Design notes: a 64-residue minibinder against a Metallococcus carri hydrolase

The target is an SGNH/GDSL hydrolase family protein from Metallococcus carri; the sequence used may be one domain of it.

Target sequence: MLAFEYGYNDPEYYTPAEFGVALRQLISQTRANGYSGPIVLVGMPQPNMAPEWKSKDWGAYLAEMKAIAAVQSNNVAYIGLNNAMPAYPNGPYWADTVHLNEAGCDLAAQLLTNVLG

Starting design (binder): MKKLNVPLDVYVNPNNPEMIELGKRIALKLAPYFKSVEVEYPDGSIHIFYVDGETGEIIEKVRR

Modelled complex:
């Protein structure tokens, strides 16, 4: 089983639609490389969305992930970790505007360990 | 992993036994660590998994 975390650089360079295309291409390449098992997409908490980024609509990026998981033939699930971690600047999980601190990284790693193991 | 007092949302399209089993595995493995795990299916139904505080068993309820 593979897990994909949403990268915080993606809103800097991609609209939500472009992100969705890129993520579908990544999944397609993973399948073409011989991986046929389940893929888990992890919805990360909203960082501080910079004014110069392509989009400040974090929810639209997460919606693209759910739309991919909604396709019956993809063998893809979505986990909304963003429900457990408040958006920046709230809650105890942020090191800075875009990086989780040790506690946030531990939570994400433990979630993935429990799901993958 | 310490238990968090928040629900965790999961979405799964149960198009075959493997995906049904994946959704159940996610919910069963994570329910002890969250207030509940809420698995949404494409029909809009939500299957809520949580540890019963009295019995220690994982309970599944369906919400529409």
């Amino acid at each position: 089983m593979l897990a994909f975390e949403y990268g915080y650089n993606d809103p800097e360079y991609y609209t939500p639609a472009e992100f969705g295309v890129a993520l579908r291409q990544l999944i397609s390449q993973t399948r073409a490389n011989g991986y046929s098992g389940p893929i888990v997409l992890v919805g990360m908490p909203q960082p501080n969305m910079a004014p110069e980024w392509k989009s400040k609509d974090w929810g639209a990026y997460l919606a693209e992930m759910k739309a991919i998981a909604a396709v019956q033939s993809n063998n893809v699930a979505y986990i909304g970790l963003n429900n457990a971690m408040p958006a920046y600047p709230n809650g105890p999980y942020w090191a800075d505007t875009v990086h989780l601190n040790e506690a946030g990284c531990d939570l994400a790693a433990q979630l993935l360990t429990n799901v993958l193991g | 992993m310490k238990k968090l007092n928040v629900p965790l949302d999961v979405y799964v399209n149960p198009n075959n036994p493997e995906m049904i089993e994946l959704g159940k595995r996610i919910a069963l493995k994570l329910a002890p660590y969250f207030k509940s795990v809420e698995v949404e299916y494409p029909d809009g139904s939500i299957h809520i998994f949580y540890v019963d505080g009295e019995t220690g068993e994982i309970i599944e309820k369906v919400r529409r």

The structures here are computed, and so is every call on binding, which rests on how a structure prediction model scored the interface; nothing was measured.

After Y11→D and L22→Y, the binder was predicted to hold on to the target far more loosely than the working design, here the starting design, which stayed in place. Y11, on the binder's first strand, had packed on the target's K66, A69, A70 and Y78 and paired with Y78 backbone to backbone. L22, on the first helix, had packed on the target's M1, P38 and A77. The model found no reliable placement for the variant, so its new contacts are unknown. A likely factor is that aspartate put a small charged group where an aromatic ring had lain against largely greasy neighbors, but L22→Y may have contributed.

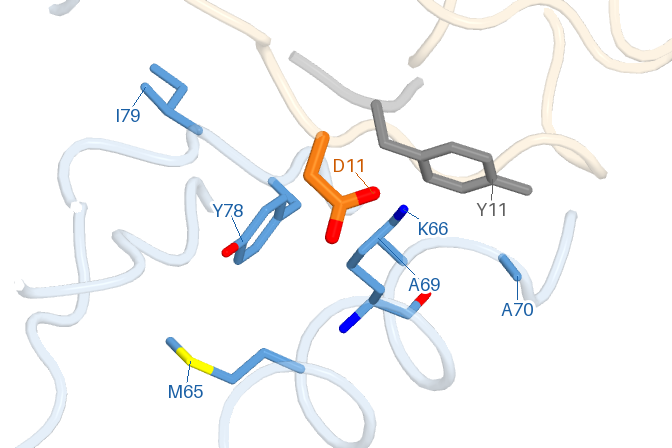
Y11→D laid onto the earlier design's pose, with the old side chain gray, the new one orange and the target's residues, among them K66, A69, A70 and Y78, blue. Throughout, dashed lines are the polar contacts of just the one model drawn; a bond that most other predictions lack is treated as absent in the text.

For the variant with Y11→S, Y33→N, F34→K and E40→Q, the computed call was a binder likely far looser than the working design, which was kept. Y11 had the contacts just described, F34 packed on the target's A84, Y33 only brushed N114, and E40 had no steady contact. Again the docked position could not be trusted. Serine is too small to replace the tyrosine ring, and lysine brings charge to a spot where phenylalanine met an alanine; either could have hurt, and the contacts cannot separate them.

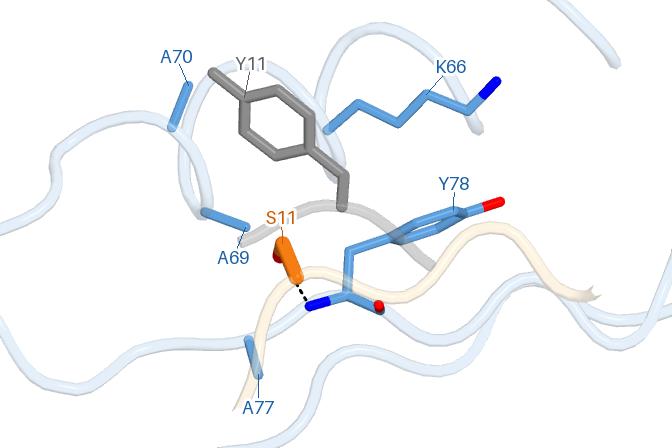
Y11→S beside the target's K66, A69, A70, A77 and Y78.

It was the variant with P14→E, K29→S, L30→F and T55→N that was assessed next, and its predicted binding was far weaker than that of the working design, which did not change. On the first helix, L30 had packed on the target's L111, N114 and V115, and K29 on N114. P14 and T55 had no steady contacts. With no dependable pose for the variant, the cause stays open; one possibility is that the larger phenylalanine ring fitted poorly where leucine had been.

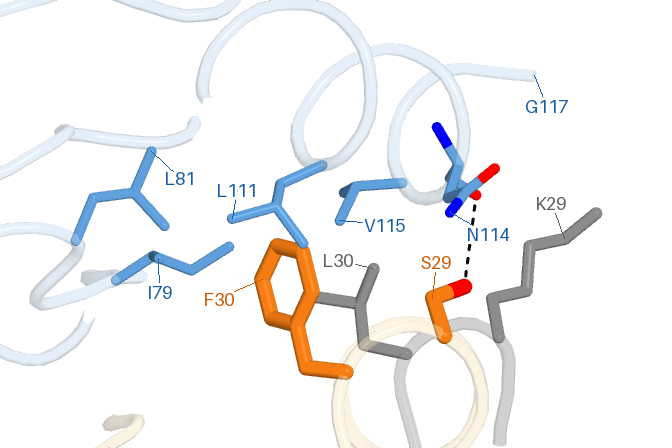
L30→F and K29→S near the target's L111, N114 and V115, with I79, L81 and G117 also drawn.

The variant with M1→F, L4→K, E18→W and I26→V looked like a far worse binder than the working design by prediction, and none of it was carried forward. The binder's M1 had packed on the target's L107 and Q110, L4 on L107, and I26 on I79. E18, on the first helix, had packed on P38 and hydrogen-bonded to N75. No trustworthy complex emerged. Tryptophan could not have kept the glutamate's charge, and lysine placed a charge near a leucine, so both are plausible contributors.

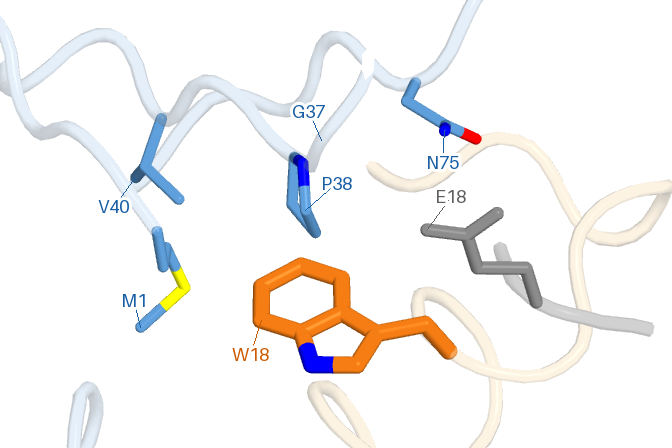
E18→W facing the target's P38 and N75, with M1, G37 and V40 nearby.

After M1→E, E18→R, L30→Y and F34→Q, the binder was predicted to hold on to the target far more loosely than the working design, which remained the starting sequence. These replacements touched the contacts of M1 with L107 and Q110, of E18 with P38 and N75, of L30 with L111, N114 and V115, and of F34 with A84. The model could not place the binder securely. Three greasy side chains had become polar or charged and one charge had been reversed, which probably suited these surroundings poorly, though no single replacement can be blamed.

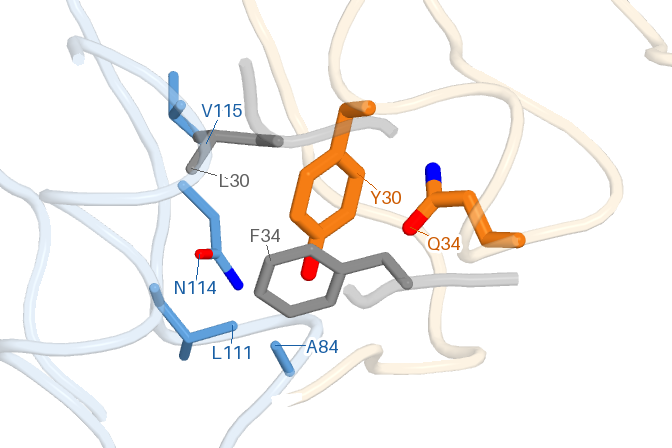
L30→Y and F34→Q near the target's A84, L111, N114 and V115.

For the variant with L4→Y, D9→I, V12→F and K29→S, the computed call was a binder likely far looser than the working design, so the earlier residues stayed. D9, on the first strand, had hydrogen-bonded to the target's N83, packed on it, and paired with G80 backbone to backbone. V12 had packed on A77, L4 on L107 and K29 on N114. The variant's pose was too uncertain to read. Isoleucine has no polar group with which to replace aspartate's, a likely loss, but three other contact positions changed with it.

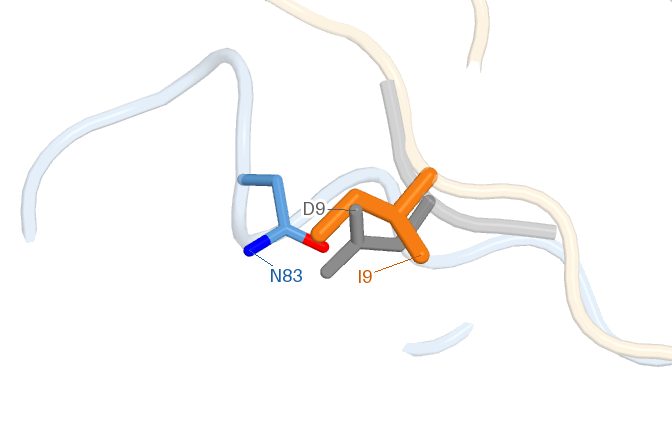
D9→I beside the target's N83.

It was the variant with M19→Y and Y33→L that came next, and its binding was predicted to be weaker than that of the working design, which was retained. Here the pose was readable. M19, on the first helix, had packed on the target's N75 and V76; Y19 also packed on P38 and A77 and hydrogen-bonded to R31 and to the backbone of I39 and N75. L33 grazed L111 and N114. Elsewhere, the binder's L4 moved from L107 to A84, V6 from A84 to N83, and L8 lost L111. The added contacts at position 19 do not explain the weaker call; the shifts elsewhere may.

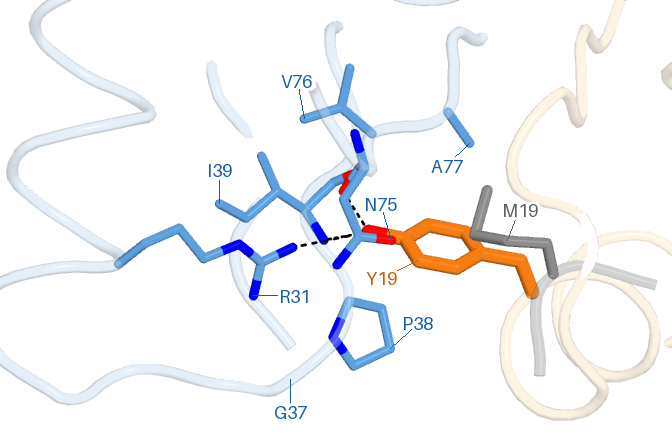
M19→Y among the target's R31, G37, P38, I39, N75, V76 and A77.

The variant with D9→E, Y11→L, L30→I and F34→I looked like a far worse binder than the working design by prediction, and all four positions reverted. D9 had bonded with N83 and G80, Y11 had packed on K66, A69, A70 and Y78, L30 on L111, N114 and V115, and F34 on A84. No confident arrangement was found. Leucine and isoleucine are greasy but lack an aromatic ring, which may have mattered at positions 11 and 34; the contacts do not settle it.

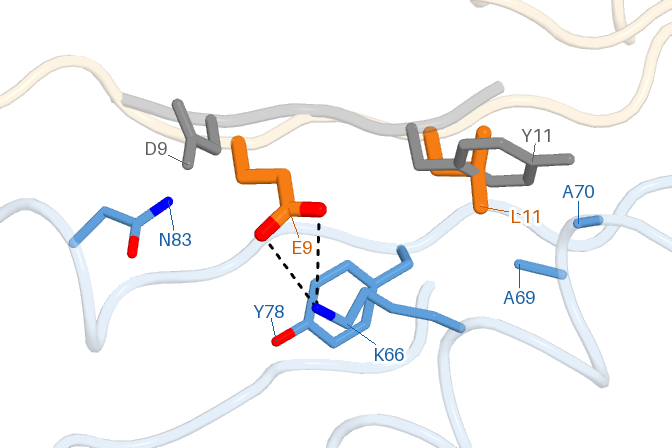
Y11→L and D9→E near the target's K66, A69, A70, Y78 and N83.

After D9→E and L22→V, the binder was predicted to hold on to the target far more tightly than the working design, and both replacements were carried forward. E9 formed a salt bridge with the target's K66 that D9 had not made, kept its backbone pairing with G80, and hydrogen-bonded to N83 through its own backbone. V22 kept P38 but gave up M1 and A77. The binder's M1 and N15 gained backbone hydrogen bonds to Q110 and Q72, and N16 gained one to N75. Glutamate's longer acidic side chain probably helped it pair with the lysine, though the share owed to L22→V is unknown.

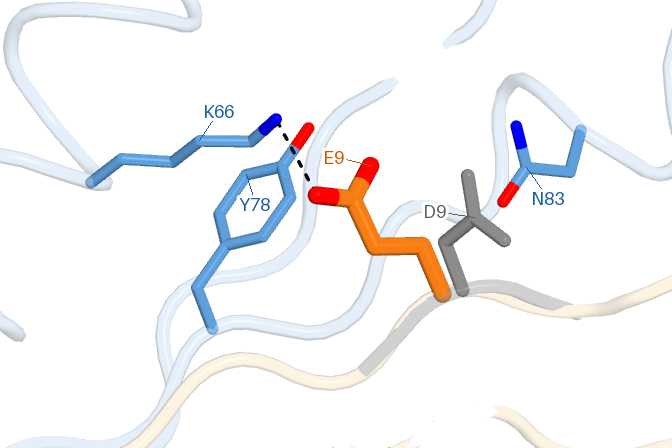
D9→E beside the target's K66, Y78 and N83.

For the variant with L4→V and N13→Y, the computed call was a binder likely far looser than the working design, which kept L4 and N13. N13, in the loop after the first strand, had used its side chain to hydrogen-bond to the backbone of A70 and had packed on A70 and Q72. Y13 packed on A69 and A70 without that bond. V4 touched A84 instead of L107. P14 gained Q72, but E9 lost its backbone bond to N83, V12 lost A77 and P42 lost A70. Losing asparagine's polar group may have been part of the problem.

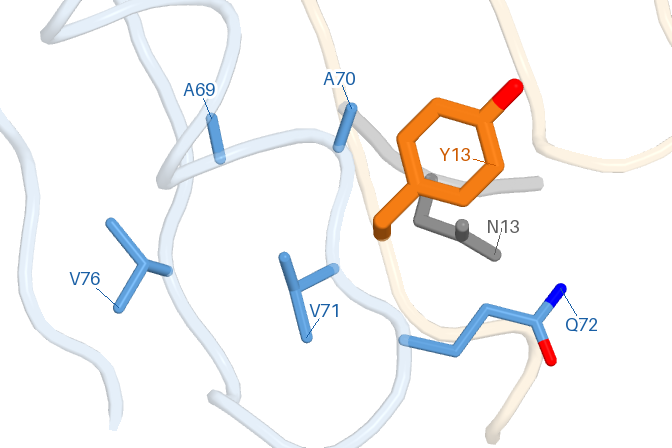
N13→Y among the target's A69, A70, V71, Q72 and V76.

It was the variant with V10→A, Y11→S, N15→L and N16→R that was judged next, and its predicted binding was far weaker than that of the working design, which stood. Y11 had packed on K66, A70 and Y78 and paired with Y78. N15 had packed on Q72 and bonded to it through its backbone, N16's side chain had bonded to N75 and to the backbone of Q72, and V10 had barely met Y78 and I79. The model offered no usable pose. Small, polar serine again could not supply an aromatic ring, but the loop changes may matter as much.

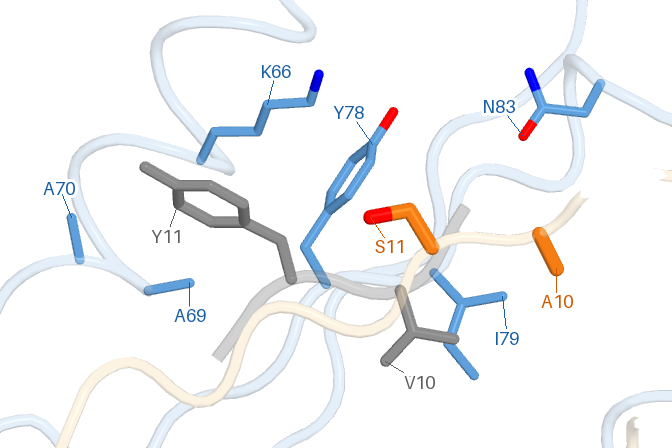
Y11→S and V10→A laid onto the earlier design's pose, near the target's K66, A69, A70, Y78, I79 and N83.

The variant with P7→T and E18→I looked like a worse binder than the working design by prediction, so P7 and E18 were kept. T7 had the same faint touch on the target's N83 as P7. E18 had packed on P38, whereas I18 made no steady contact. That lost contact is the clearest difference, and exchanging a charged side chain for a greasy one at this edge may explain it.

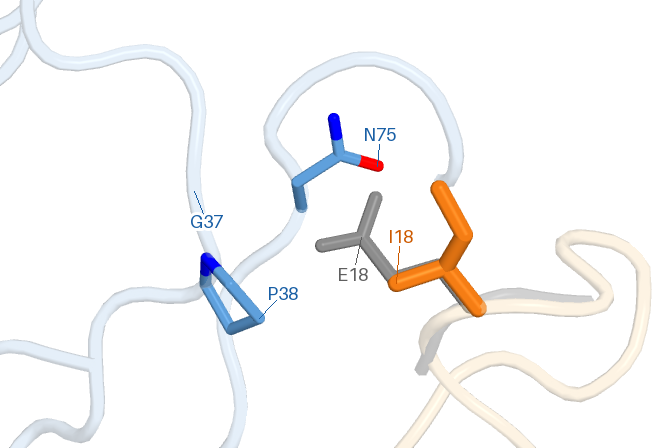
E18→I facing the target's G37, P38 and N75.

After M1→R, E9→I, N15→P and E18→Y, the binder was predicted to hold on to the target far more loosely than the working design, which was left as it was. E9 had the salt bridge with K66 and the bonds with G80 and N83; M1 had packed on L107 and Q110 and bonded to Q110 through its backbone; N15 had held Q72, and E18 had packed on P38. No placement was reliable. Isoleucine cannot form a salt bridge, and proline lacks the backbone hydrogen that many such bonds need, so either could have contributed.

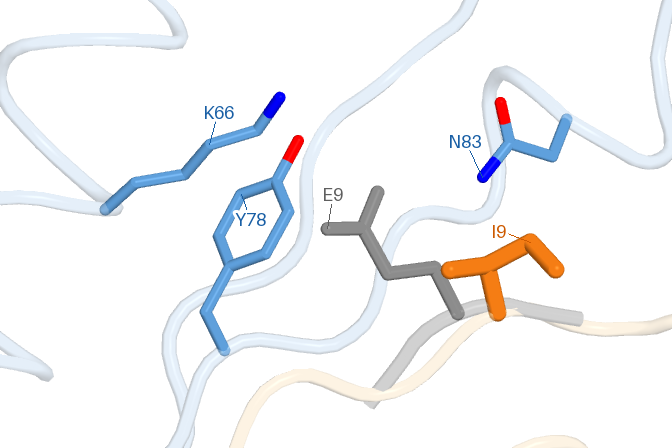
E9→I beside the target's K66, Y78 and N83.

For the variant with M1→N, N13→W, E18→N and F34→W, the computed call was a binder likely far looser than the working design, and nothing was adopted. The contacts at stake were those of M1 with L107 and Q110, N13 with A70 and Q72, E18 with P38, and F34 with A84. The model did not commit to a pose. Tryptophan is much larger than asparagine and may have crowded the loop at position 13, but the cause cannot be assigned.

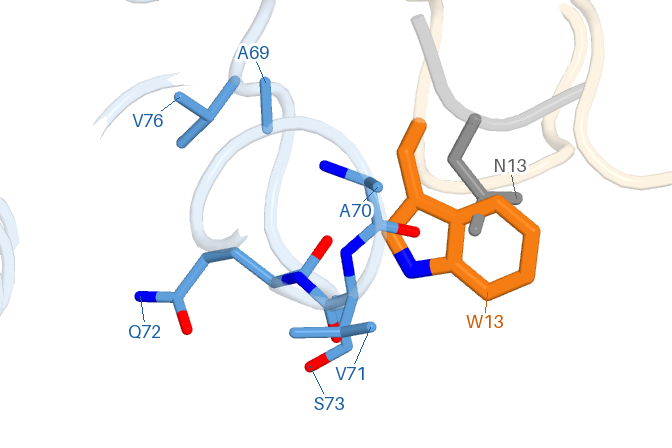
N13→W among the target's A69, A70, V71, Q72, S73 and V76.

It was the variant with M1→L, Y11→F, N15→D and I46→V that followed, and its binding was predicted to be stronger than that of the working design; all four replacements were carried forward. F11 kept the packing on K66, A70 and Y78 and the backbone pairing with Y78, and added A69. L1 packed on L111 but lost L107 and Q110. D15 kept both contacts with Q72, and V46 touched nothing steadily, as before. F34 gained L111, while L4 lost L107 and K29 lost a bond to the backbone of G117. Phenylalanine keeps the ring without the hydroxyl, which may suit this mostly greasy patch, but the gain cannot be pinned to it.

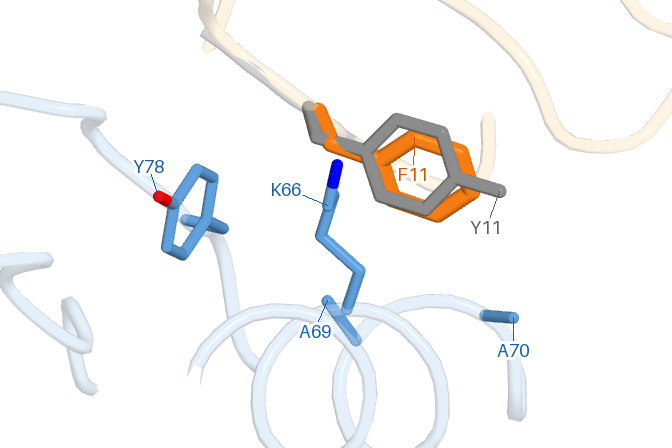
Y11→F among the target's K66, A69, A70 and Y78.

The variant with L4→F, V10→W, F11→I and I26→V looked like a far worse binder than the working design by prediction, and the working design was kept. I11 retained every listed contact of F11, and V26 still packed on V115. F4 added L107 to A84, and W10 packed on V40, A77, I79 and V115, where V10 had only grazed Y78. Yet E9 lost its backbone bond to N83, D15 lost its bond to Q72, and V22 lost P38. The bulk of tryptophan may have disturbed the strand, although the loss of the ring at position 11 could also count.

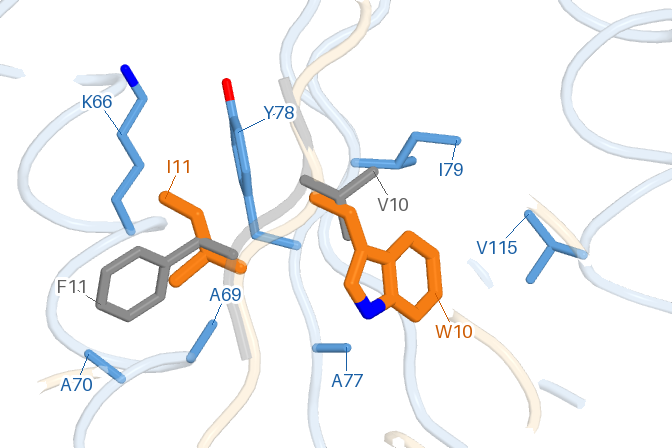
F11→I and V10→W near the target's K66, A69, A70, A77, Y78, I79 and V115.

The best design overall was therefore the one carrying M1→L, D9→E, Y11→F, N15→D, L22→V and I46→V. It was predicted to bind far better than the start, with a confidently modelled interface.

Final design (binder): LKKLNVPLEVFVNPDNPEMIEVGKRIALKLAPYFKSVEVEYPDGSVHIFYVDGETGEIIEKVRR

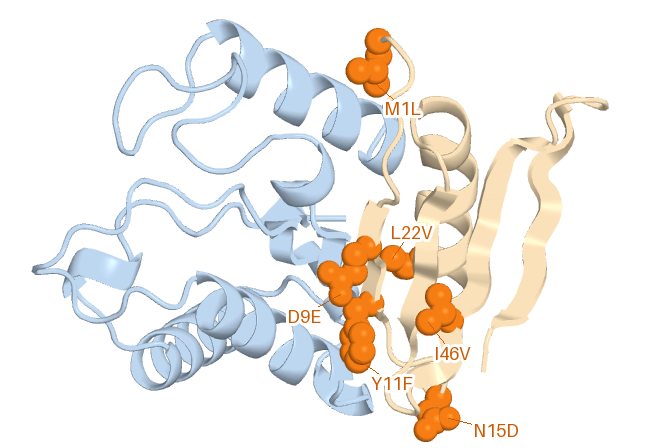
The whole final complex, with the target pale blue, the binder pale orange and the side chains that differ from the start shown as orange spheres.

What this target wants from a binder, as far as the predictions go, is a first strand that pairs with its Y78 and G80. At binder position 11 they favor an aromatic ring over K66, A69, A70 and Y78: tyrosine served and phenylalanine came with a gain, while aspartate, serine, leucine and isoleucine appeared only in losing variants. At position 9 they favor glutamate, placed to pair with K66; isoleucine lost twice, always in company. In the following loop, N13 and N16 offer polar side chains to the target's backbone, and position 15 accepted asparagine or aspartate beside Q72. Large aromatics at 13 are best avoided.

On the first helix, the predictions favor keeping E18 near P38 and N75, since every replacement tried there lost, and keeping M19 and L30, whose substitutes fared no better. Valine at 22 is acceptable beside P38. At the edges, position 1 favors a greasy residue such as methionine or leucine over a polar or charged one, though phenylalanine also sat in a losing variant, and F34 is worth keeping against A84 and L111. Most of these replacements were tested together, so each lesson is a leaning, not a rule. Added contacts alone are a poor guide: tyrosine at 19 and tryptophan at 10 both gained them in variants predicted to bind worse.